# Mutating a nanobody against a Salinivibrio LprI domain protein

The target was the lysozyme inhibitor LprI N-terminal domain-containing protein from Salinivibrio.

Target sequence, possibly a single domain: MLCRKATLLLLISLPIVGHALTWEEFLKSEMDRTYSALEEKASNCRKNRQPLEPIKESWFVNLSRSEKVAATGYIKHLAEIDCWGKELSSYNSALLAYTSESKDTQYLDEWLELSNVYRSDDFKHEFDALNVKSLVKWYNRQSTVMPFDMIEFLEQYPEFQNSNE

Starting nanobody, numbered sequentially rather than by an antibody scheme: QVQLVESGGGLVQAGGSLRLSCAASGRNFIIGPMGWFRQAPGKERDIVAAINWVDGNTYYADSVKGRFTISRDNAKNTVYLQMNSLKPEDTAVYYCNAVTMDLTTGAVTGSWGQGTQVTVSS

Predicted structure:
């Protein structure tokens, strides 16, 4: 009896409150929009992966096993930047704008944690030893390097073809 | 220290037009969304229009849709607000706000300009 009448009056008495977006609300919506665009683009890029032909140039072939892993990781990173770098830049700038205005660091902290996974120091020694000039010269001579499977690429070299050994 | 500079305000008859400019100065670059705001006497500062510097996405308050156009010139590090069909209720101080990066230090801050007065007479 009382609950039914109170529920009906509550539903009727609450107007929809509209307001103009605040700057912080707009920046939050831009961060969310650009994140969704990045997710969609990255998903499409991964679905369109292409095999990468073996690199036969001496600067790569003569690398050690661990140096080949580091060099291949760098090539994969360049291909990923070419594929979704515009969307990544849009998200990064919207994230920084929202964080600066709101002082809410939650999304920046989560993003930095994810980015550390992509920019691990695990191969820093091997990466520092790479001839980045030769790698970049080779990369720039390619028509387009699409995102590729790093394991499948490396397995085209003898030292990677017997994974249980 | 002011990192954003508004210009282009003034007195105009109803139905007229003005073009506001907001420029980042020195070694500061606009790195994200930028917004135009206005504040009439006794009122809060309200967003008018915004543009995402990187991808060009735009936003307009309902009160200005179809009359105002926000645009950018990356070479000049400048954002514009073209205001057409001006009405007396558009009278306000107009401000820009953006997130800027100091290229010397890498510091990222939100900055306001000093404001520019727009007065629309009936």

All structures and outcomes described here were computed, and none was confirmed by experiment.

## Contacts made by CDR3 and CDR2

The first step was V99Y, in the binder's CDR3, where valine lay against target A97. Predicted affinity stayed about level with that of the starting design, which remained the incumbent, or best design so far. The tyrosine reached target W23, L27, A97, S100 and E101, hydrogen bonding to W23 and E101. Elsewhere, binder D55 gained a hydrogen bond to target S90, while the backbone of binder I31 lost one to target S93. Gains and losses may have canceled.

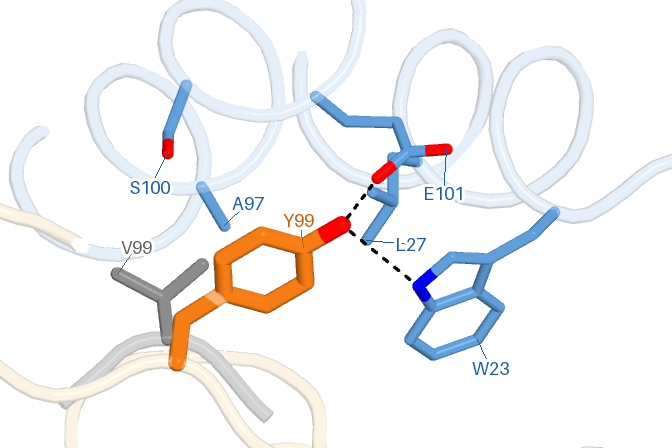
V99Y beside target W23, L27, A97, S100 and E101, with the old side chain gray, the new one orange and target residues blue. Throughout, dashed lines are the polar contacts of just the one model drawn; some don't hold up in repeat predictions, and the text doesn't count them.

Step 2 introduced D55N in CDR2. The aspartate formed a salt bridge with target R33 but also sat near the like-charged target E30. Modelled binding was weaker than the incumbent's, and no reliable pose emerged. Asparagine keeps the shape of aspartate without its charge, so the attraction to R33 probably outweighed any repulsion from E30.

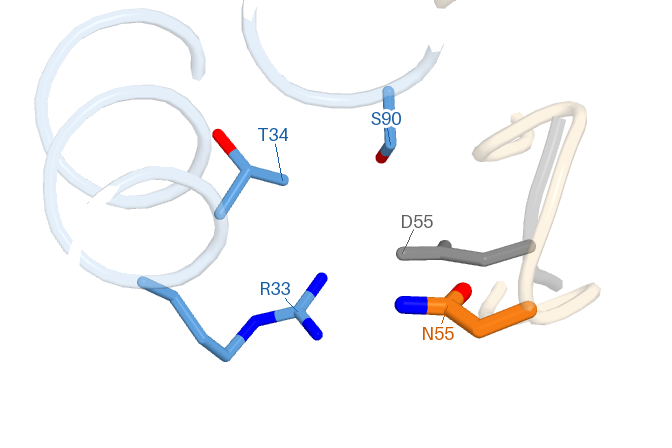
D55N near target R33, T34 and S90.

Step 3 combined N57H+G110H. In CDR2, N57 hydrogen bonded to target E30 and rested against R33, while in CDR3, G110 bonded to target S100 through its backbone. Incorporating the pair was predicted to boost affinity, and this variant became the incumbent. H57 kept the asparagine's contacts. H110 hydrogen bonded to target W23, S100 and the backbone of A97, and also lay against E101. Binder G32 gained a backbone bond to target S93. Histidine offers both a flat surface and polar nitrogens, which plausibly suited this mixed patch, although neither mutation could be credited separately.

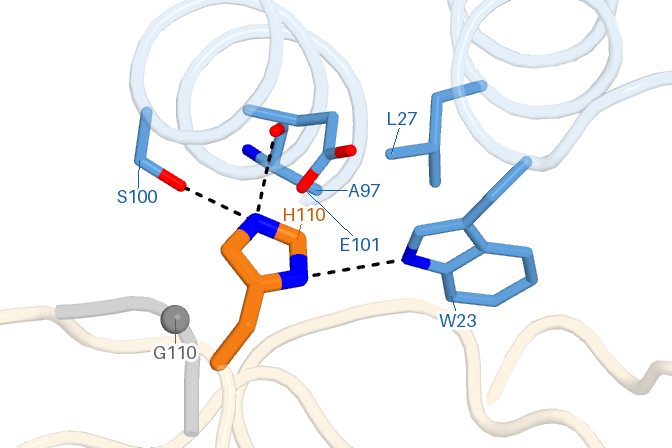
G110H among target W23, L27, A97, S100 and E101.

## Around target W23, F26 and R33

Step 4 was G35D+V99I. Binder G35, in CDR1, only grazed target W23, and V99 contacted target A97. The double mutant was predicted to perform far worse than the incumbent and had no dependable binding arrangement. A charged side chain crowded beside the tryptophan was a plausible cause, but the paired mutations left the blame uncertain.

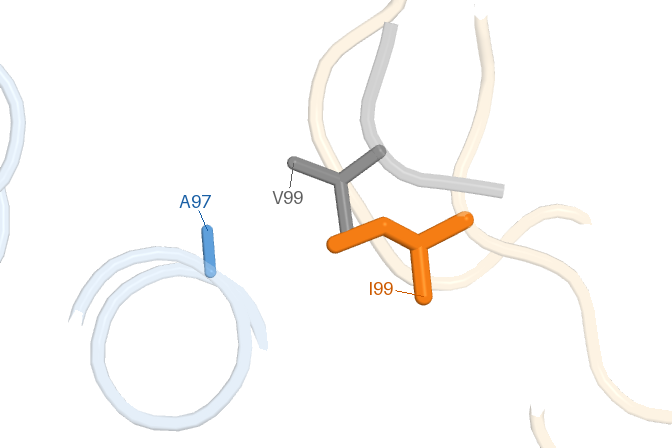
V99I next to target A97.

Step 5 made D55E, at the binder aspartate that paired with target R33 close to E30. Computed affinity fell sharply, and the variant could not be placed on the target with confidence. Glutamate retains the charge but extends it by a methylene group. Together with the asparagine result, this suggested that the site needed both a negative charge and a short reach.

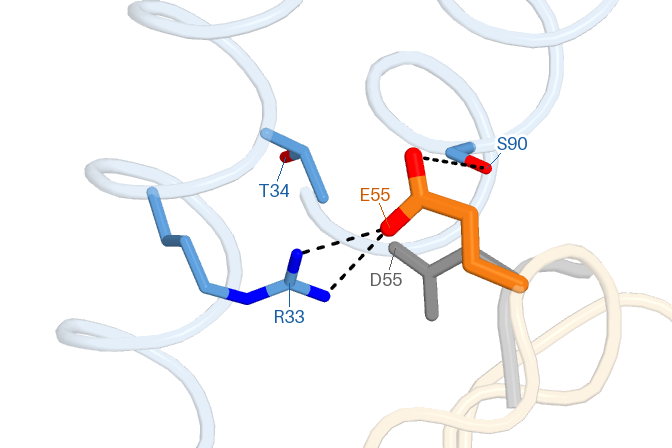
D55E alongside target R33, T34 and S90.

Step 6 joined G35Y+Y59K. The binder's G35 lay at the edge of target W23, and its Y59, in CDR2, rested on target L21 and F26. Predicted binding was much weaker than the incumbent's, with no trustworthy pose. Tyrosine may have been too bulky for the glycine's space, and lysine may have covered the nonpolar patch poorly. Either could have been responsible.

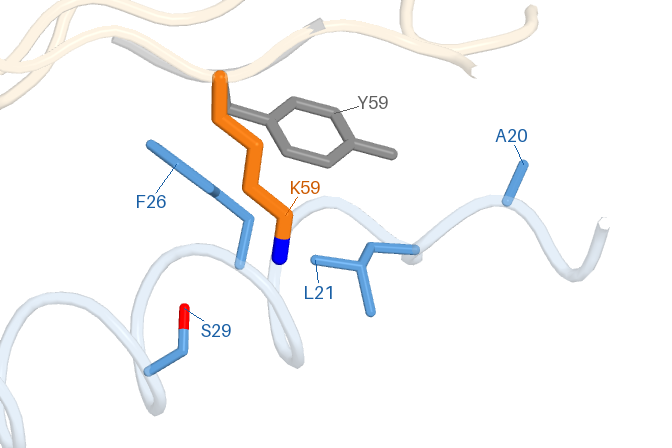
Y59K, overlaid on the earlier design's pose, with target A20, L21, F26 and S29.

Step 7 returned to D55N, now in the binder carrying H57 and H110, where D55 still bridged to target R33. The mutation was predicted to reduce affinity greatly, and the pose was again uncertain. A loss in both backgrounds strengthened the inference that the salt bridge helped to anchor CDR2.

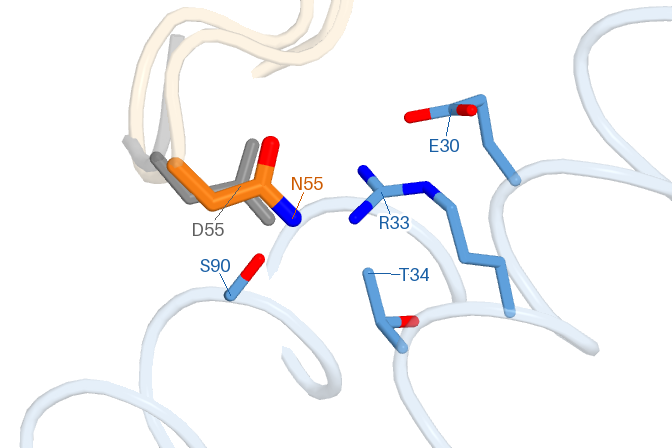
D55N, superimposed on the earlier design's pose, with target E30, R33, T34 and S90.

## The target helix bearing S93 and the neighboring aromatic patch

Step 8 placed I31P in CDR1. The isoleucine touched target L96 and hydrogen bonded to S93 through its backbone. In the prediction, the proline form performed on a par with the incumbent, which was retained. P31 made no lasting target contact. Binder G32 lost its bond to target S93, and H110 lost its bonds to target W23 and the A97 backbone, while binder P33 and V99 both came to rest on W23. The new packing may have compensated, and the isoleucine's contacts appeared dispensable.

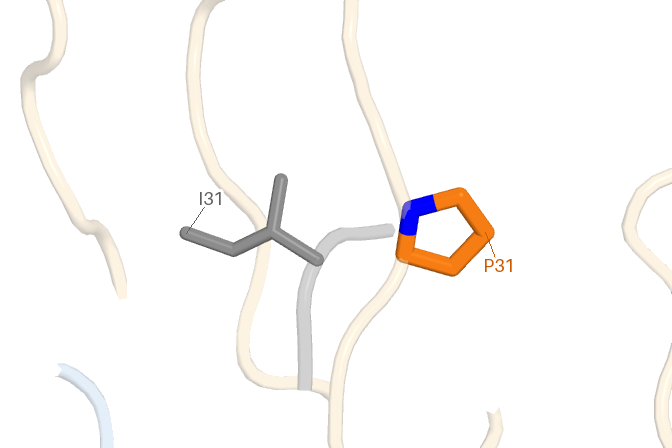
I31P, with the old binder laid onto the new pose and no target residue near enough to draw.

Step 9 tested N97W in CDR3, where the asparagine both lay against target W23 and hydrogen bonded to it. Predicted affinity dropped steeply, and no convincing complex was obtained. Aromatic rings can pack well together, but there was probably too little room here for a second tryptophan.

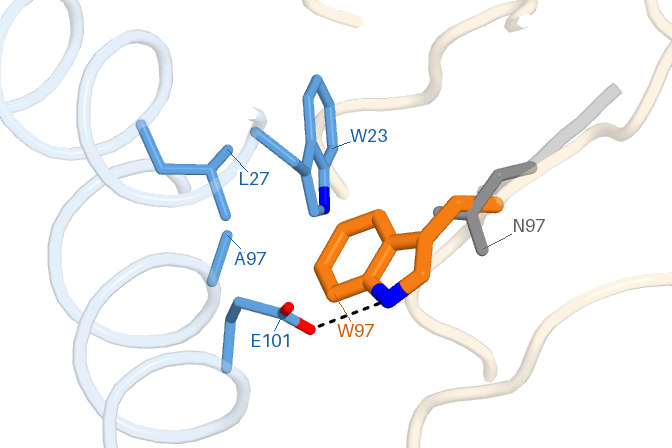
N97W near target W23, L27, A97 and E101.

Step 10 introduced G32E in CDR1, at the glycine whose backbone bonded to target S93. Computed binding was far weaker than the incumbent's, and the variant lacked a well-defined pose. Glycine permits close approach and backbone angles that other residues resist, so glutamate may have crowded the target helix or distorted the loop.

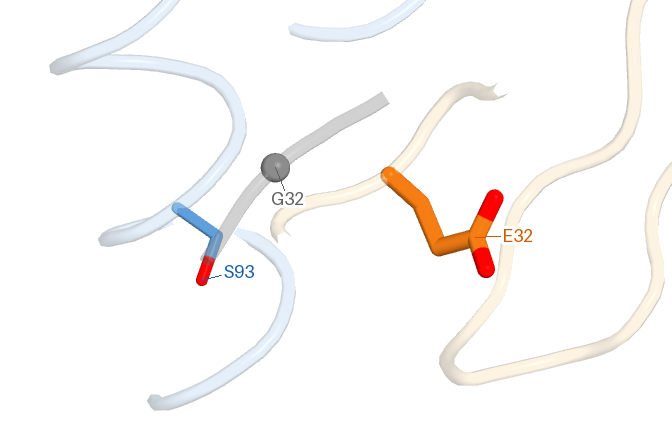
G32E beside target S93.

Step 11 paired N52Y+N97D. In CDR2, N52 hydrogen bonded to target E30, while in CDR3, N97 bonded to and touched target W23. Together the mutations were predicted to cut affinity severely, leaving no credible pose. Tyrosine might not have fitted where a short amide met E30, and aspartate might have buried a charge beside W23. Their effects could not be separated.

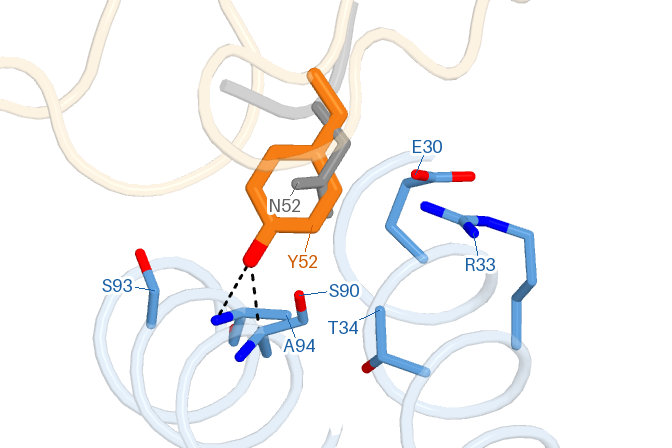
N52Y among target E30, R33, T34, S90, S93 and A94.

Step 12 made Y59R alone, replacing the binder ring that lay on target L21 and F26. The arginine form was predicted to perform far worse than the incumbent, and its placement was unreliable. Like lysine before it, arginine put a flexible, charged side chain on a nonpolar surface. This time the position was isolated, supporting the inference that the tyrosine's packing mattered.

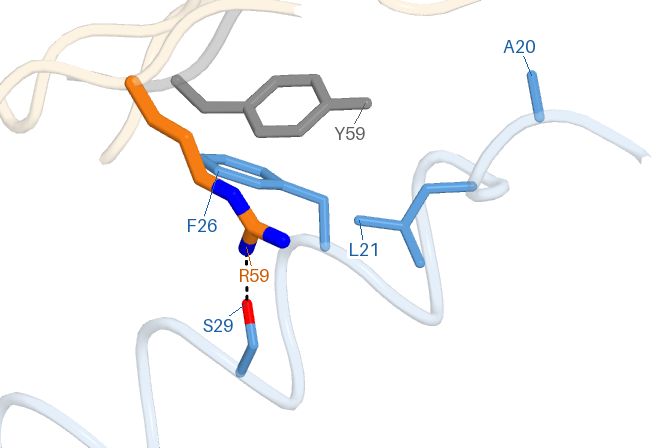
Y59R near target A20, L21, F26 and S29.

Step 13 combined G32E+N97S, altering the binder glycine that bonded to target S93 and the asparagine that met target W23. Modelled affinity fell far below the incumbent's, with no settled pose. G32E had already caused a large loss by itself, so the result showed only that serine did not rescue it.

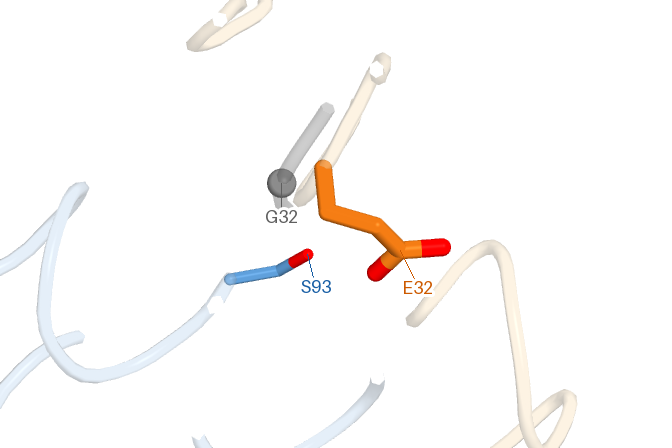
G32E next to target S93.

## The surface between target L27 and A97, and its rim

Step 14 was P33F, in CDR1, where the incumbent's proline contacted target F26 and L27. Predicted binding was stronger, and the variant became the new incumbent. The phenylalanine kept those contacts and extended to target W23, E30, A94 and A97, while binder A50 also reached W23. Binder N97 lost its hydrogen bond to W23, and H110 lost contact with target A97. Fuller coverage of this largely nonpolar surface probably more than repaid those losses.

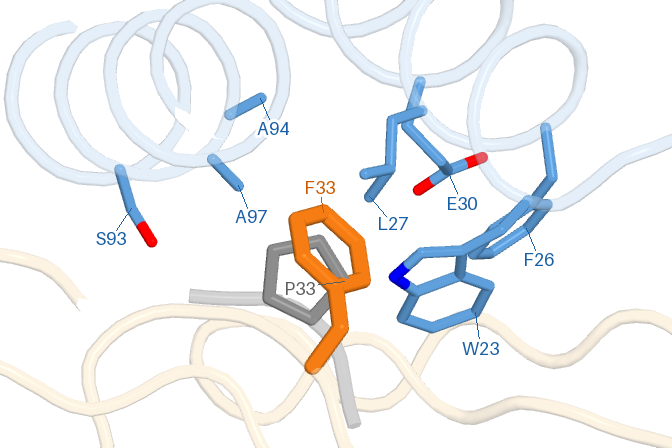
P33F among target W23, F26, L27, E30, S93, A94 and A97.

Step 15 introduced F33V+H110G. The binder's F33 spanned the patch from target W23 to A97, and its H110 bonded to target W23 and S100 and touched E101. The pair was predicted to leave affinity essentially unaltered, so the incumbent kept F33 and H110. V33 contacted only target W23, F26 and L27, and G110 made a backbone bond to target E101. Binder H57, V99 and V108 gained packing on target E30, E101 and L96, respectively, while binder I47 left target L21. These shifts may have offset the smaller side chains, and neither ring appeared indispensable.

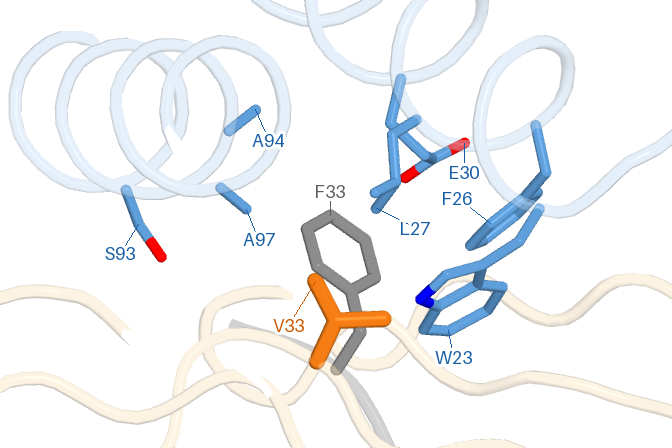
F33V with target W23, F26, L27, E30, S93, A94 and A97.

Step 16 tried V99I alone, at a binder valine that now lay against target W23 and A97. The isoleucine form was predicted to outperform the incumbent and replaced it. I99 added contact with target L27, binder N97 regained its hydrogen bond to target W23, and binder H110 formed one to target E101. The extra carbon likely filled a small nonpolar gap, a closer fit than tyrosine had offered in the starting design. This also cast suspicion on G35D in step 4, although the background had since changed.

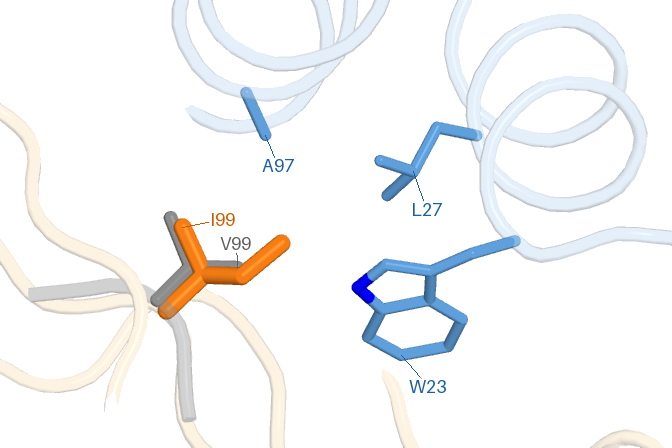
V99I beside target W23, L27 and A97.

Step 17 was V54S+T100A. In CDR2, V54 rested on target S89 and S90, whereas T100, in CDR3, had no persistent target contact. Computed affinity stayed about level, and the incumbent was kept. S54 hydrogen bonded to target S90 but no longer touched S89, and A100 made no consistent contact either. A polar bond may simply have replaced a little packing.

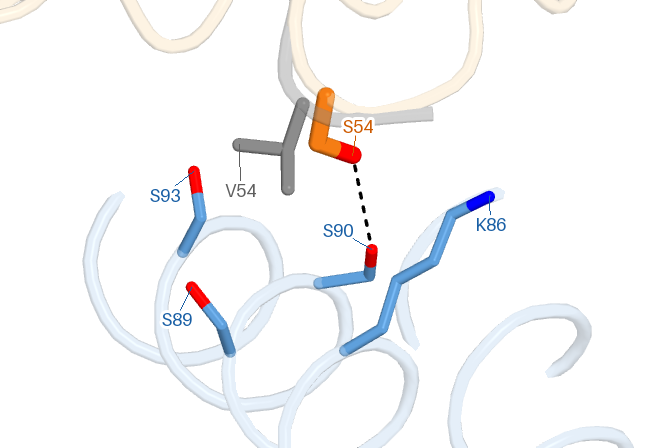
V54S near target K86, S89, S90 and S93.

## What the target wants from a binder

The best design overall came from step 16 and carried P33F+N57H+V99I+G110H. It was predicted to bind far better than the starting nanobody, although its modelled interface was only moderately certain.

Final sequence: QVQLVESGGGLVQAGGSLRLSCAASGRNFIIGFMGWFRQAPGKERDIVAAINWVDGHTYYADSVKGRFTISRDNAKNTVYLQMNSLKPEDTAVYYCNAITMDLTTGAVTHSWGQGTQVTVSS

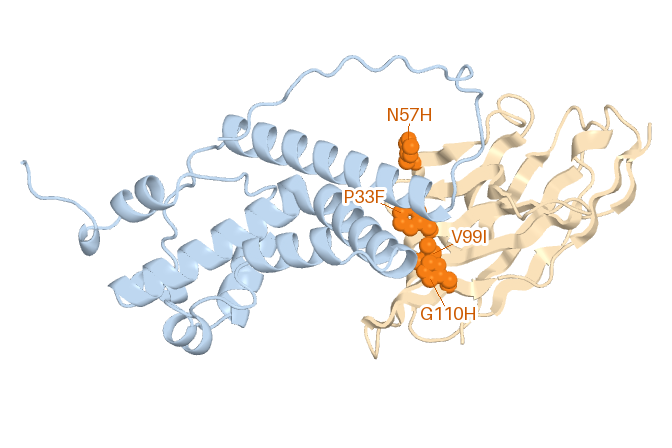
The final complex, with the target pale blue, the binder pale orange and side chains that differ from the start as orange spheres.

The predictions favored well-fitted nonpolar coverage of target W23, F26, L27 and A97. Phenylalanine at binder position 33 and isoleucine at 99 each improved the design, although valine at 33 was tolerated together with glycine at 110. Binder Y59 covered target L21 and F26, and the unvaried F37, I47 and A50 completed the packing around W23.

At target E30 and R33, the predictions favored a short, negatively charged aspartate at binder position 55, with N52 and H57 supplying neighboring hydrogen bonds. Binder H110 offered polar contacts to target S100 and E101, but its benefit was seen only jointly with H57. Binder positions 31, 54 and 100 tolerated the substitutions tried.

The predictions disfavored neutralizing or lengthening binder D55, replacing Y59 with arginine, and putting glutamate at 32 or tryptophan at 97. They also counseled keeping binder G35 and N52, though these were changed only in pairs. Additional contacts alone did not guarantee a predicted gain, and the size and chemistry of each side chain had to suit its site.